The target was the RNA-binding protein KhpA from an unclassified member of Candidatus Gracilibacteria.

Target sequence, possibly a single domain of the protein: MNEIQFLDYIVKSIVTNKDAVKIERKEDELGVLLTLSLDKADMGTIIGKGGNTINSIRTLVRIFGLQIDKKINIKVLD

Starting nanobody (VHH) sequence: QVQLVESGGGLVQAGGSLRLSCAVSGRTSSILVYGWFRQAPGKEREFVAGIRTKDGRTYVADSAKGRFTISRDNAKNSVYLQMDSLKPEDTALYYCAADKWFEEEFPRSRLVYDYWGQGTQVTVSS

The predicted pose of the binder on its target:
Amino acid sequence: MNEIQFLDYIVKSIVTNKDAVKIERKEDELGVLLTLSLDKADMGTIIGKGGNTINSIRTLVRIFGLQIDKKINIKVLD
Amino acid sequence: QVQLVESGGGLVQAGGSLRLSCAVSGRTSSILVYGWFRQAPGKEREFVAGIRTKDGRTYVADSAKGRFTISRDNAKNSVYLQMDSLKPEDTALYYCAADKWFEEEFPRSRLVYDYWGQGTQVTVSS
């Protein structure tokens, strides 16, 4: 399982419109950027109150990244 | 939606100083970070300095630490890069960048920034 598959699994487990979930990956010398697109109706669910949900997801993905020696950042597209 | 226009580049002798300006216009209320990047010929854009709009905290790349200072003037909607003690290796096209990034860690990666200016050339002669 790679970082795209990991984020995809988490996000699709909690959103309503799974078909709108798109993840793009870019990498540079500083690490990996995953950009997350989703249905606007699911934005509140993914962000959570005060950003709590997305921050928890970032923590999990960061921990996953340690196993593959990569710094992984997530940007949610609005 | 957000436009960035850099100015202030030019030719300067090693040890000299320049001040770059970035005029910011458009729908800027959602912008939370600004950064200066530079691109030398044959290289990728690299982070130089950044600033948060919310608290004014600044971040400077190790290669520029102690020599470059980023600042922001809210009244003029402008971001500045004061470059002192310039070296020939500072020669590059300098870009102003902006983003809606709201995370605690300051974004040093060029991949994060959605808005970019056209760049201003800085050339440092030996």
């Amino acid at each position: 399982m790679n970082e795209i598959q990991f984020l995809d699994y988490i996000v699709k487990s909690i959103v309503t419109n799974k078909d709108a979930v798109k993840i793009e990956r870019k990498e540079d010398e500083l690490g990996v950027l995953l950009t997350l697109s989703l249905d606007k109706a699911d934005m509140g669910t993914i962000i959570g109150k005060g950003g709590n949900t997305i921050n928890s997801i970032r923590t999990l993905v960061r921990i996953f990244g340690l196993q593959i020696d990569k710094k992984i950042n997530i940007k949610v597209l609005d | 939606q957000v436009q960035l226009v850099e100015s202030g580049g030019g030719l300067v002798q090693a040890g000299g100083s320049l001040r770059l300006s970035c005029a910011v216009s458009g729908r800027t209320s959602s912008i939370l970070v600004y950064g200066w990047f530079r691109q030398a010929p044959g290289k990728e854009r690299e982070f130089v300095a950044g600033i948060r709009t919310k608290d004014g905290r600044t971040y400077v790349a190790d290669s520029a630490k102690g020599r470059f200072t980023i600042s922001r003037d809210n009244a003029k909607n402008s971001v500045y890069l004061q470059m002192d003690s310039l070296k020939p290796e500072d020669t590059a096209l300098y870009y102003c960048a902006a983003d809606k990034w709201f995370e605690e860690e300051f974004p040093r990666s060029r991949l994060v920034y959605d808005y970019w200016g056209q760049g201003t050339q800085v050339t440092v002669s030996s």

None of these binders was made or assayed, and all structures and binding effects were computed predictions.

The first round changed V to Y at position 112, in the binder's CDR3 loop. The valine had rested against target L33 and formed a backbone hydrogen bond with target K75. The variant ranked better and became the running best. Tyrosine kept those contacts and also packed against target N73 and hydrogen-bonded to it, suggesting that its longer, hydroxyl-tipped side chain reached a partner that valine could not. Elsewhere, binder W101 shifted from target N73 toward K75 and V76, and binder E103 stopped packing against target R58.

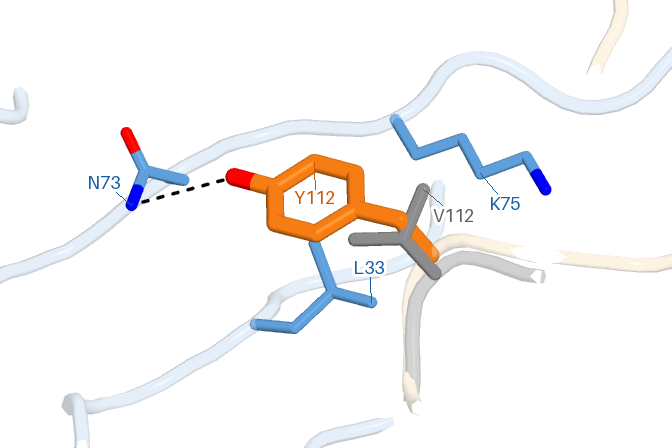
V to Y at binder position 112, with the old side chain in gray, the new one in orange, and target L33, N73 and K75 in blue. Throughout, dashed lines are the polar contacts of just the one model drawn; the description keeps to bonds found in a majority of the models.

The second round changed W to Q at position 101 of CDR3, where tryptophan lay against target K75, V76 and L77 and hydrogen-bonded to the V76 backbone. The change was predicted to be tolerated, ranking about the same, and was not carried forward. Glutamine preserved the contacts with V76 and added a hydrogen bond to target R58. Binder E103 gained contacts with target R58 and N73, while binder K100 lost its salt bridge to target D78. These gains and losses may have roughly cancelled.

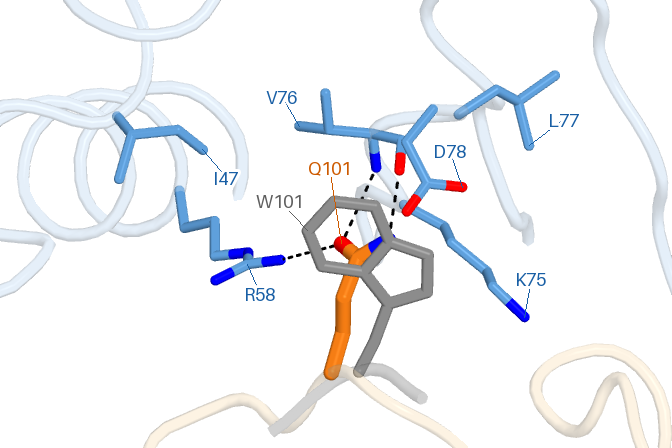
W to Q at binder position 101, shown with target I47, R58, K75, V76, L77 and D78.

In the third round, R was changed to K at position 110 of CDR3. The arginine had formed salt bridges with target D28 and E29. This variant ranked worse than the running best and was set aside. Lysine only grazed D28, so a positive charge alone appeared insufficient. Arginine's longer reach and broad guanidinium group probably suited the neighboring carboxylates better.

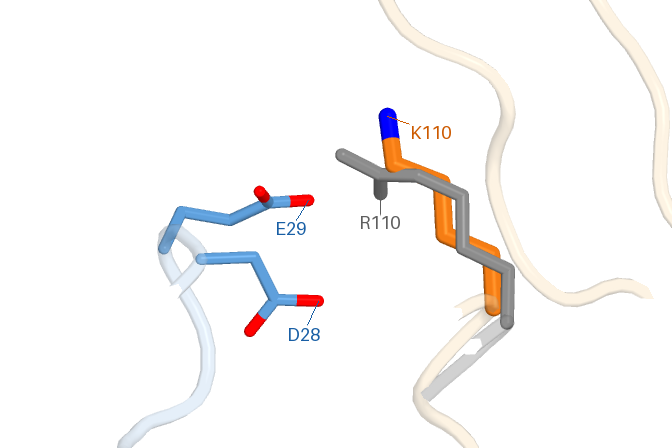
R to K at binder position 110, shown with target D28 and E29.

The fourth round changed L to N at the adjacent position 111, where leucine lay across target K26, E27, D28 and L33. The change was predicted to be damaging and was not kept. Of those partners, asparagine retained only K26. Although this patch was largely charged, the carbon portions of its side chains probably offered a surface that leucine covered better than a small polar amide could.

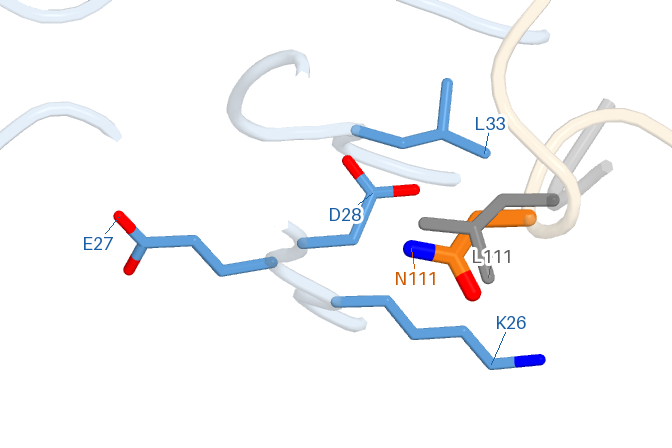
L to N at binder position 111, beside target K26, E27, D28 and L33.

The fifth round changed Y to D at position 112, replacing the tyrosine that contacted target L33, N73 and K75. The variant ranked far worse than the running best. It could not be placed reliably on the target, so its contacts were unknown. A short, charged side chain would plausibly have been a poor neighbor for nonpolar L33 and lacked the reach to N73.

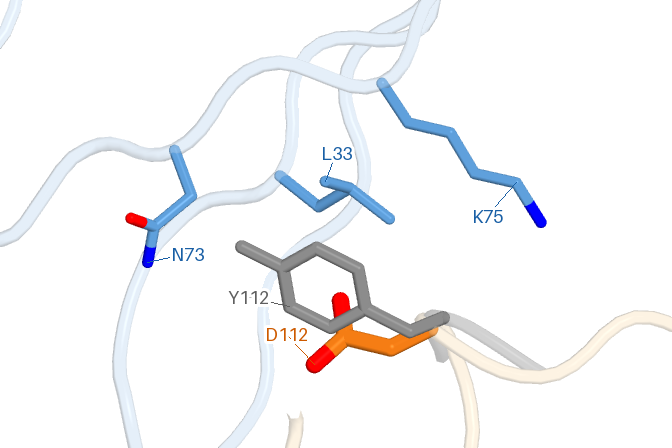
Y to D at binder position 112, with the variant laid onto the earlier design's pose beside target L33, N73 and K75.

In the sixth round, S was changed to G at position 109 of CDR3, where serine hydrogen-bonded to target D28. This was predicted to be severely damaging, and the running best stood. No dependable model of the complex emerged. Losing the hydroxyl may have removed an anchor to the acidic patch, and glycine may also have loosened the backbone leading into binder R110 and L111.

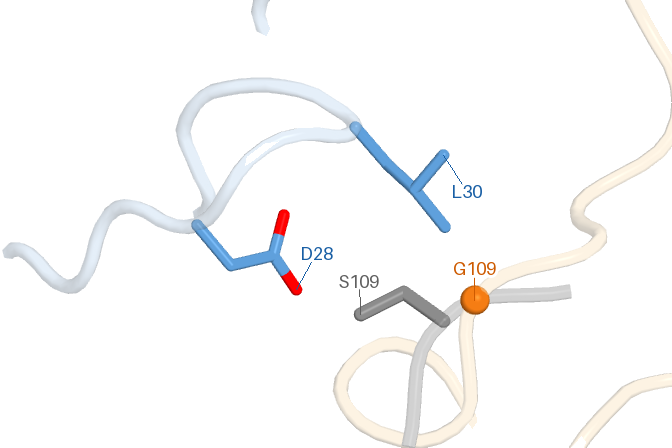
S to G at binder position 109, shown with target D28 and L30.

The seventh round changed E to P at position 105 of CDR3. The glutamate had formed a salt bridge with target K71. The variant ranked far worse and was dropped. Its binding geometry was uncertain. Proline both removed the negative charge and restricted the backbone, and this single substitution could not show which effect mattered more.

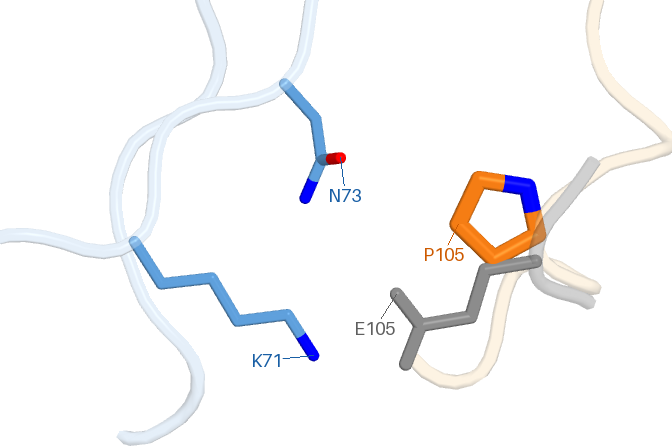
E to P at binder position 105, with the variant laid onto the earlier design's pose beside target K71 and N73.

The eighth round changed R to L at position 110, again replacing the arginine paired with target D28 and E29. The change was predicted to be strongly damaging and was discarded. The variant had no convincing placement on the target. Leucine offered the carboxylates neither charge nor side-chain hydrogen bonds, which may explain why it fared even worse than lysine had.

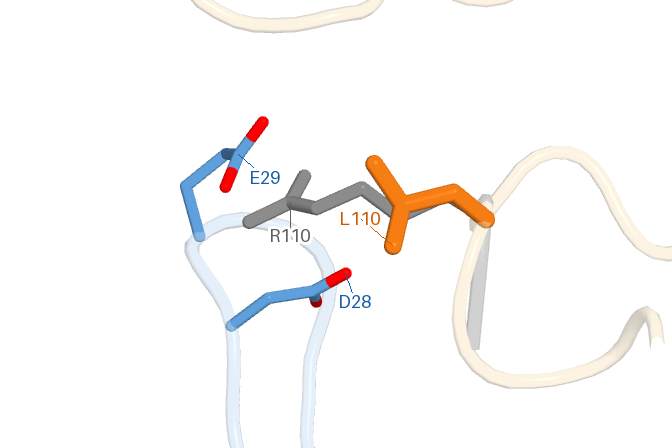
R to L at binder position 110, beside target D28 and E29.

In the ninth round, E was changed to G at position 103 of CDR3, where glutamate formed a salt bridge with target R58. The variant ranked far better and became the running best, now carrying both G103 and Y112. Glycine itself made little contact with R58, but its neighbors rearranged. Binder W101 left target V76 and L77 to lie against R58, while binder F102 settled against target G51 and formed a backbone hydrogen bond with R58. Removing the side chain, or freeing the backbone, probably allowed a fit worth more than the lost salt bridge.

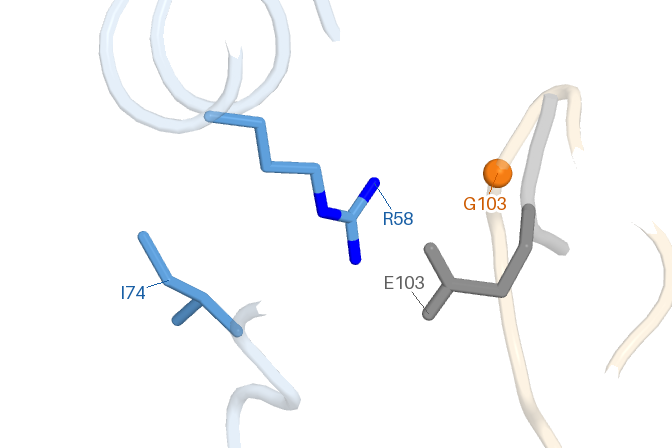
E to G at binder position 103, shown with target R58 and I74.

The tenth round changed Y back to V at position 112 in this new running best. Tyrosine had packed against target L33, with a hydrogen bond to N73 and a backbone hydrogen bond to K75. The reversion ranked worse, so tyrosine stayed. Valine kept the L33 and K75 contacts but lost the bond to N73, and binder S109 no longer rested against target L30. This supported the inference that reaching N73 contributed to tyrosine's advantage, with or without G103.

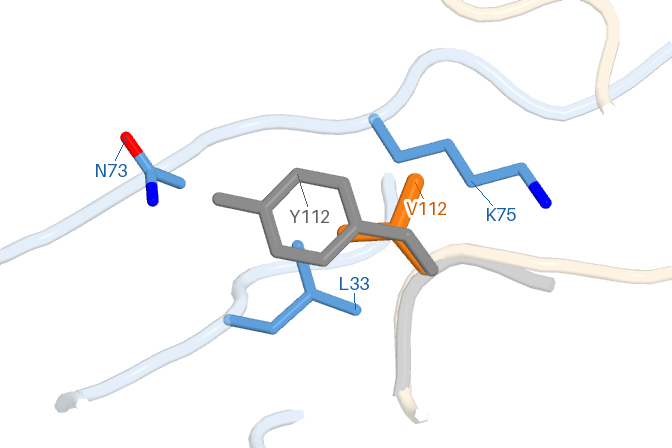
Y to V at binder position 112, beside target L33, N73 and K75.

The eleventh round changed L to A at position 111, where leucine now covered target K26, E27 and D28. The change was predicted to be highly damaging and was not retained. No reliable bound arrangement was found. Alanine was nonpolar like leucine, but its methyl group was probably too small to span this stretch of the target's strand.

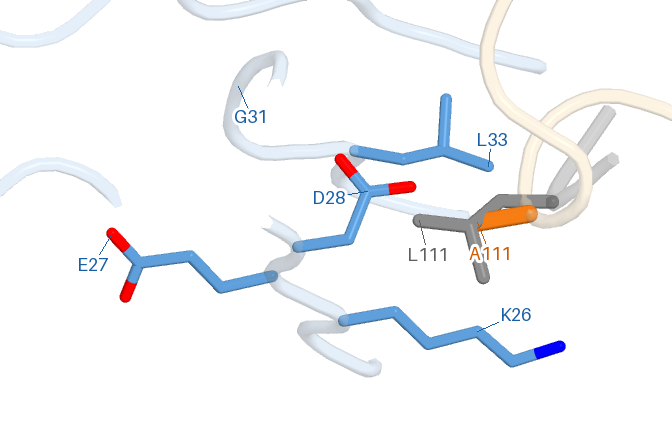
L to A at binder position 111, shown with target K26, E27, D28, G31 and L33.

The twelfth round repeated R to K at position 110, this time with G103 present. Arginine still formed salt bridges with target D28 and E29. The variant ranked far worse than the running best, and arginine was kept. Lysine again made only marginal contact with D28. The rearrangement around binder position 103 had apparently done nothing to relax the preference for a guanidinium group here.

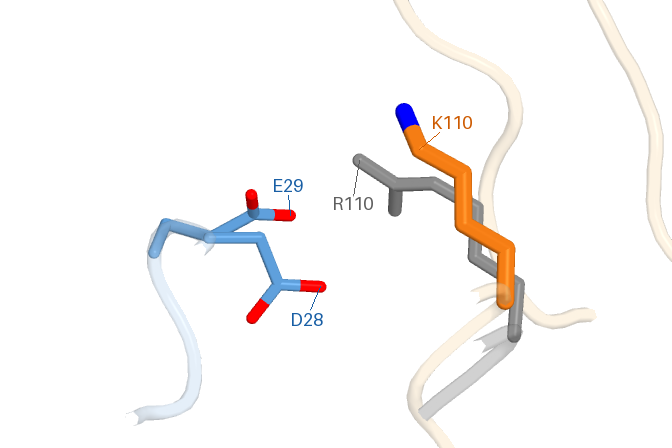
R to K at binder position 110, with target D28 and E29 alongside.

In the thirteenth round, D was changed to L at position 99 of CDR3, where aspartate formed a salt bridge with target K75. This was predicted to be very damaging, leaving the running best unchanged. Leucine scarcely reached K75. Binder L111 gained packing against target L33, as did binder Y112 against target N73, but these additions apparently could not make up for the lost charge pair.

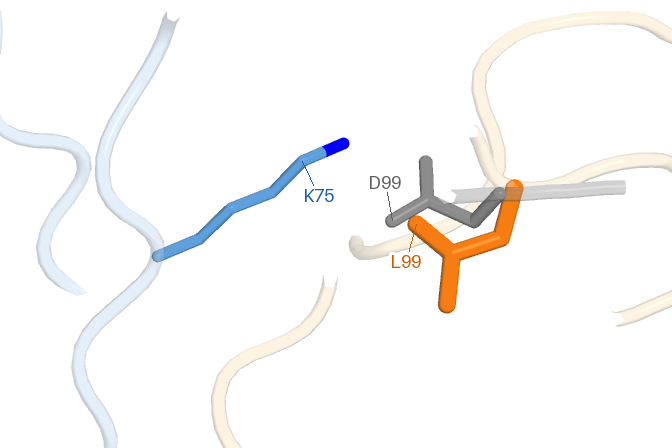
D to L at binder position 99, shown with target K75.

The fourteenth round changed L to I at position 111, exchanging the leucine over target K26, E27 and D28 for its isomer. The variant ranked far worse and was set aside. Its position on the target was unresolved, so no contacts could explain the result. Because size and hydrophobicity were essentially preserved, shape was the likely cause: isoleucine's branch next to the backbone may have fitted the loop or the target surface poorly.

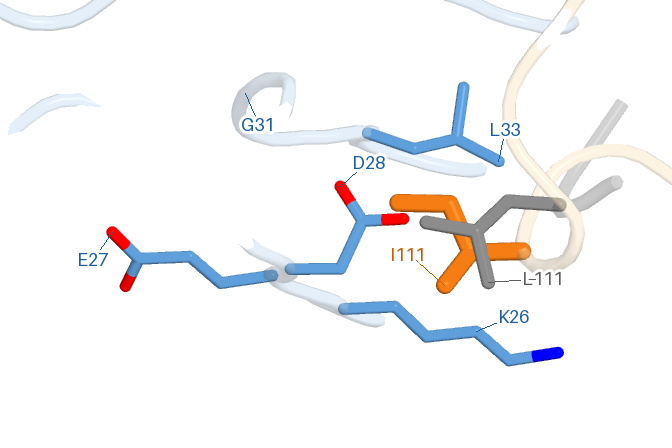
L to I at binder position 111, beside target K26, E27, D28, G31 and L33.

The fifteenth round changed Y to W at position 112, where tyrosine touched target L33 and hydrogen-bonded with N73 and, through a backbone contact, K75. The change was predicted to be severely damaging and was not adopted. Tryptophan packed against L33, N73 and K75 and kept the backbone bond, but lost the hydrogen bond to N73. Binder W101 and F102 also lost their packing against target R58 and G51, respectively. The bulkier ring may have gained local contact at the cost of displacing the rest of the loop.

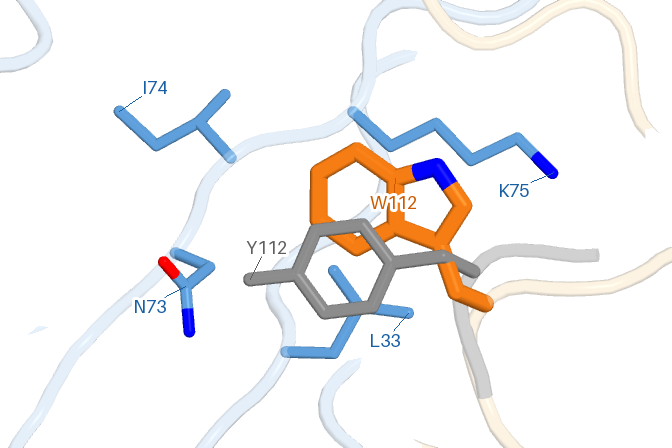
Y to W at binder position 112, shown with target L33, N73, I74 and K75.

In the sixteenth round, L was changed to K at position 111, where leucine rested on target K26, E27 and D28. The variant ranked far worse, and leucine remained. The complex could not be modelled with confidence. Despite the nearby acidic residues, a positive charge did not help. Taken with asparagine, alanine and isoleucine, this suggested that the site favored nonpolar packing of leucine's particular size and shape.

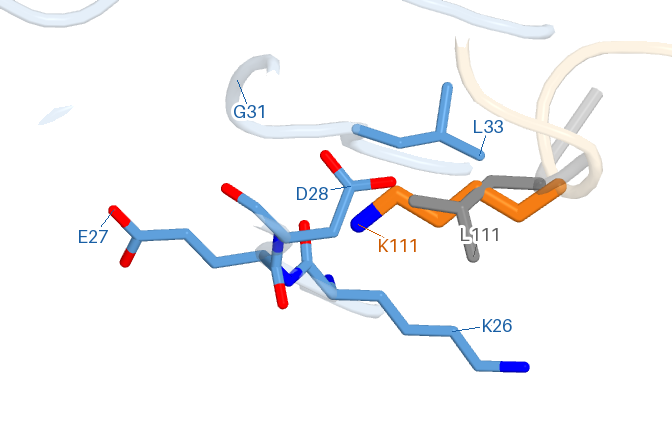
L to K at binder position 111, with target K26, E27, D28, G31 and L33 alongside.

The seventeenth round changed Y to E at position 112, replacing the tyrosine that engaged target L33, N73 and K75. The change was predicted to be strongly damaging and was not kept. Glutamate preserved the L33 packing and the backbone bond to K75, but not the hydrogen bond to N73. Binder W101, F102 and S109 lost their packing against target R58, G51 and L30, respectively. As with tryptophan, the distant losses suggested that tyrosine helped to seat the whole loop.

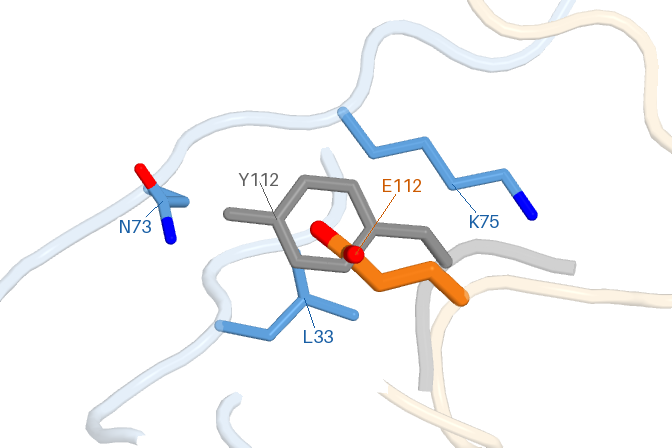
Y to E at binder position 112, shown with target L33, N73 and K75.

The best design overall came from the ninth round and combined V to Y at position 112 with E to G at position 103. It ranked far better than the starting nanobody, and its interface was predicted with moderate confidence.

Final nanobody sequence: QVQLVESGGGLVQAGGSLRLSCAVSGRTSSILVYGWFRQAPGKEREFVAGIRTKDGRTYVADSAKGRFTISRDNAKNSVYLQMDSLKPEDTALYYCAADKWFGEEFPRSRLYYDYWGQGTQVTVSS

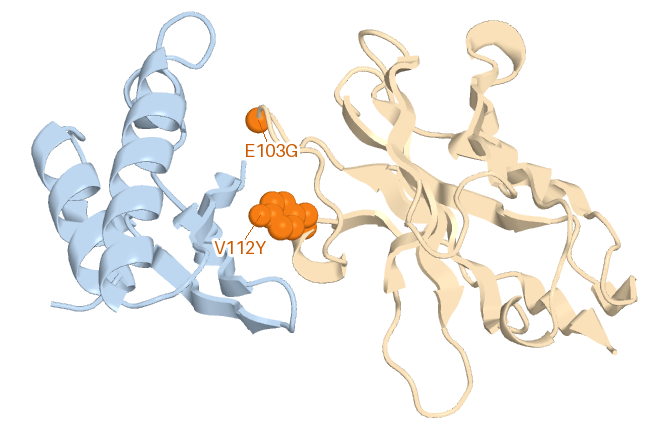
The whole final complex, with the target in pale blue, the binder in pale orange, and the changes at binder positions 103 and 112 as orange spheres.

The predictions favored an interface carried by CDR3. Along the target's K26 to L30 stretch, they favored serine at binder position 109 for its hydrogen bond to D28, arginine at 110 for salt bridges with D28 and E29, and leucine at 111 for packing across K26, E27 and D28. At binder position 112, tyrosine was the best residue tried, combining packing on target L33 with a hydrogen bond to N73 and a backbone bond to K75. Acidic side chains at binder positions 99 and 105 suited target K75 and K71. Binder K100 and D114 also paired with target D78 and K75, though neither was varied. Near target R58, glycine was favored over glutamate at binder position 103, apparently letting binder W101 and F102 settle against the target, while position 101 tolerated glutamine before that glycine was introduced.

The predictions disfavored stripping the hydroxyl from binder position 109, replacing the acids at 99 and 105 with leucine and proline, respectively, and putting small, polar or charged residues at 111 or acidic ones at 112. Even the conservative exchanges of R to K at 110, L to I at 111 and Y to W at 112 were predicted to be damaging, so this part of the target appeared to need the particular shape of each side chain as well as its general chemistry.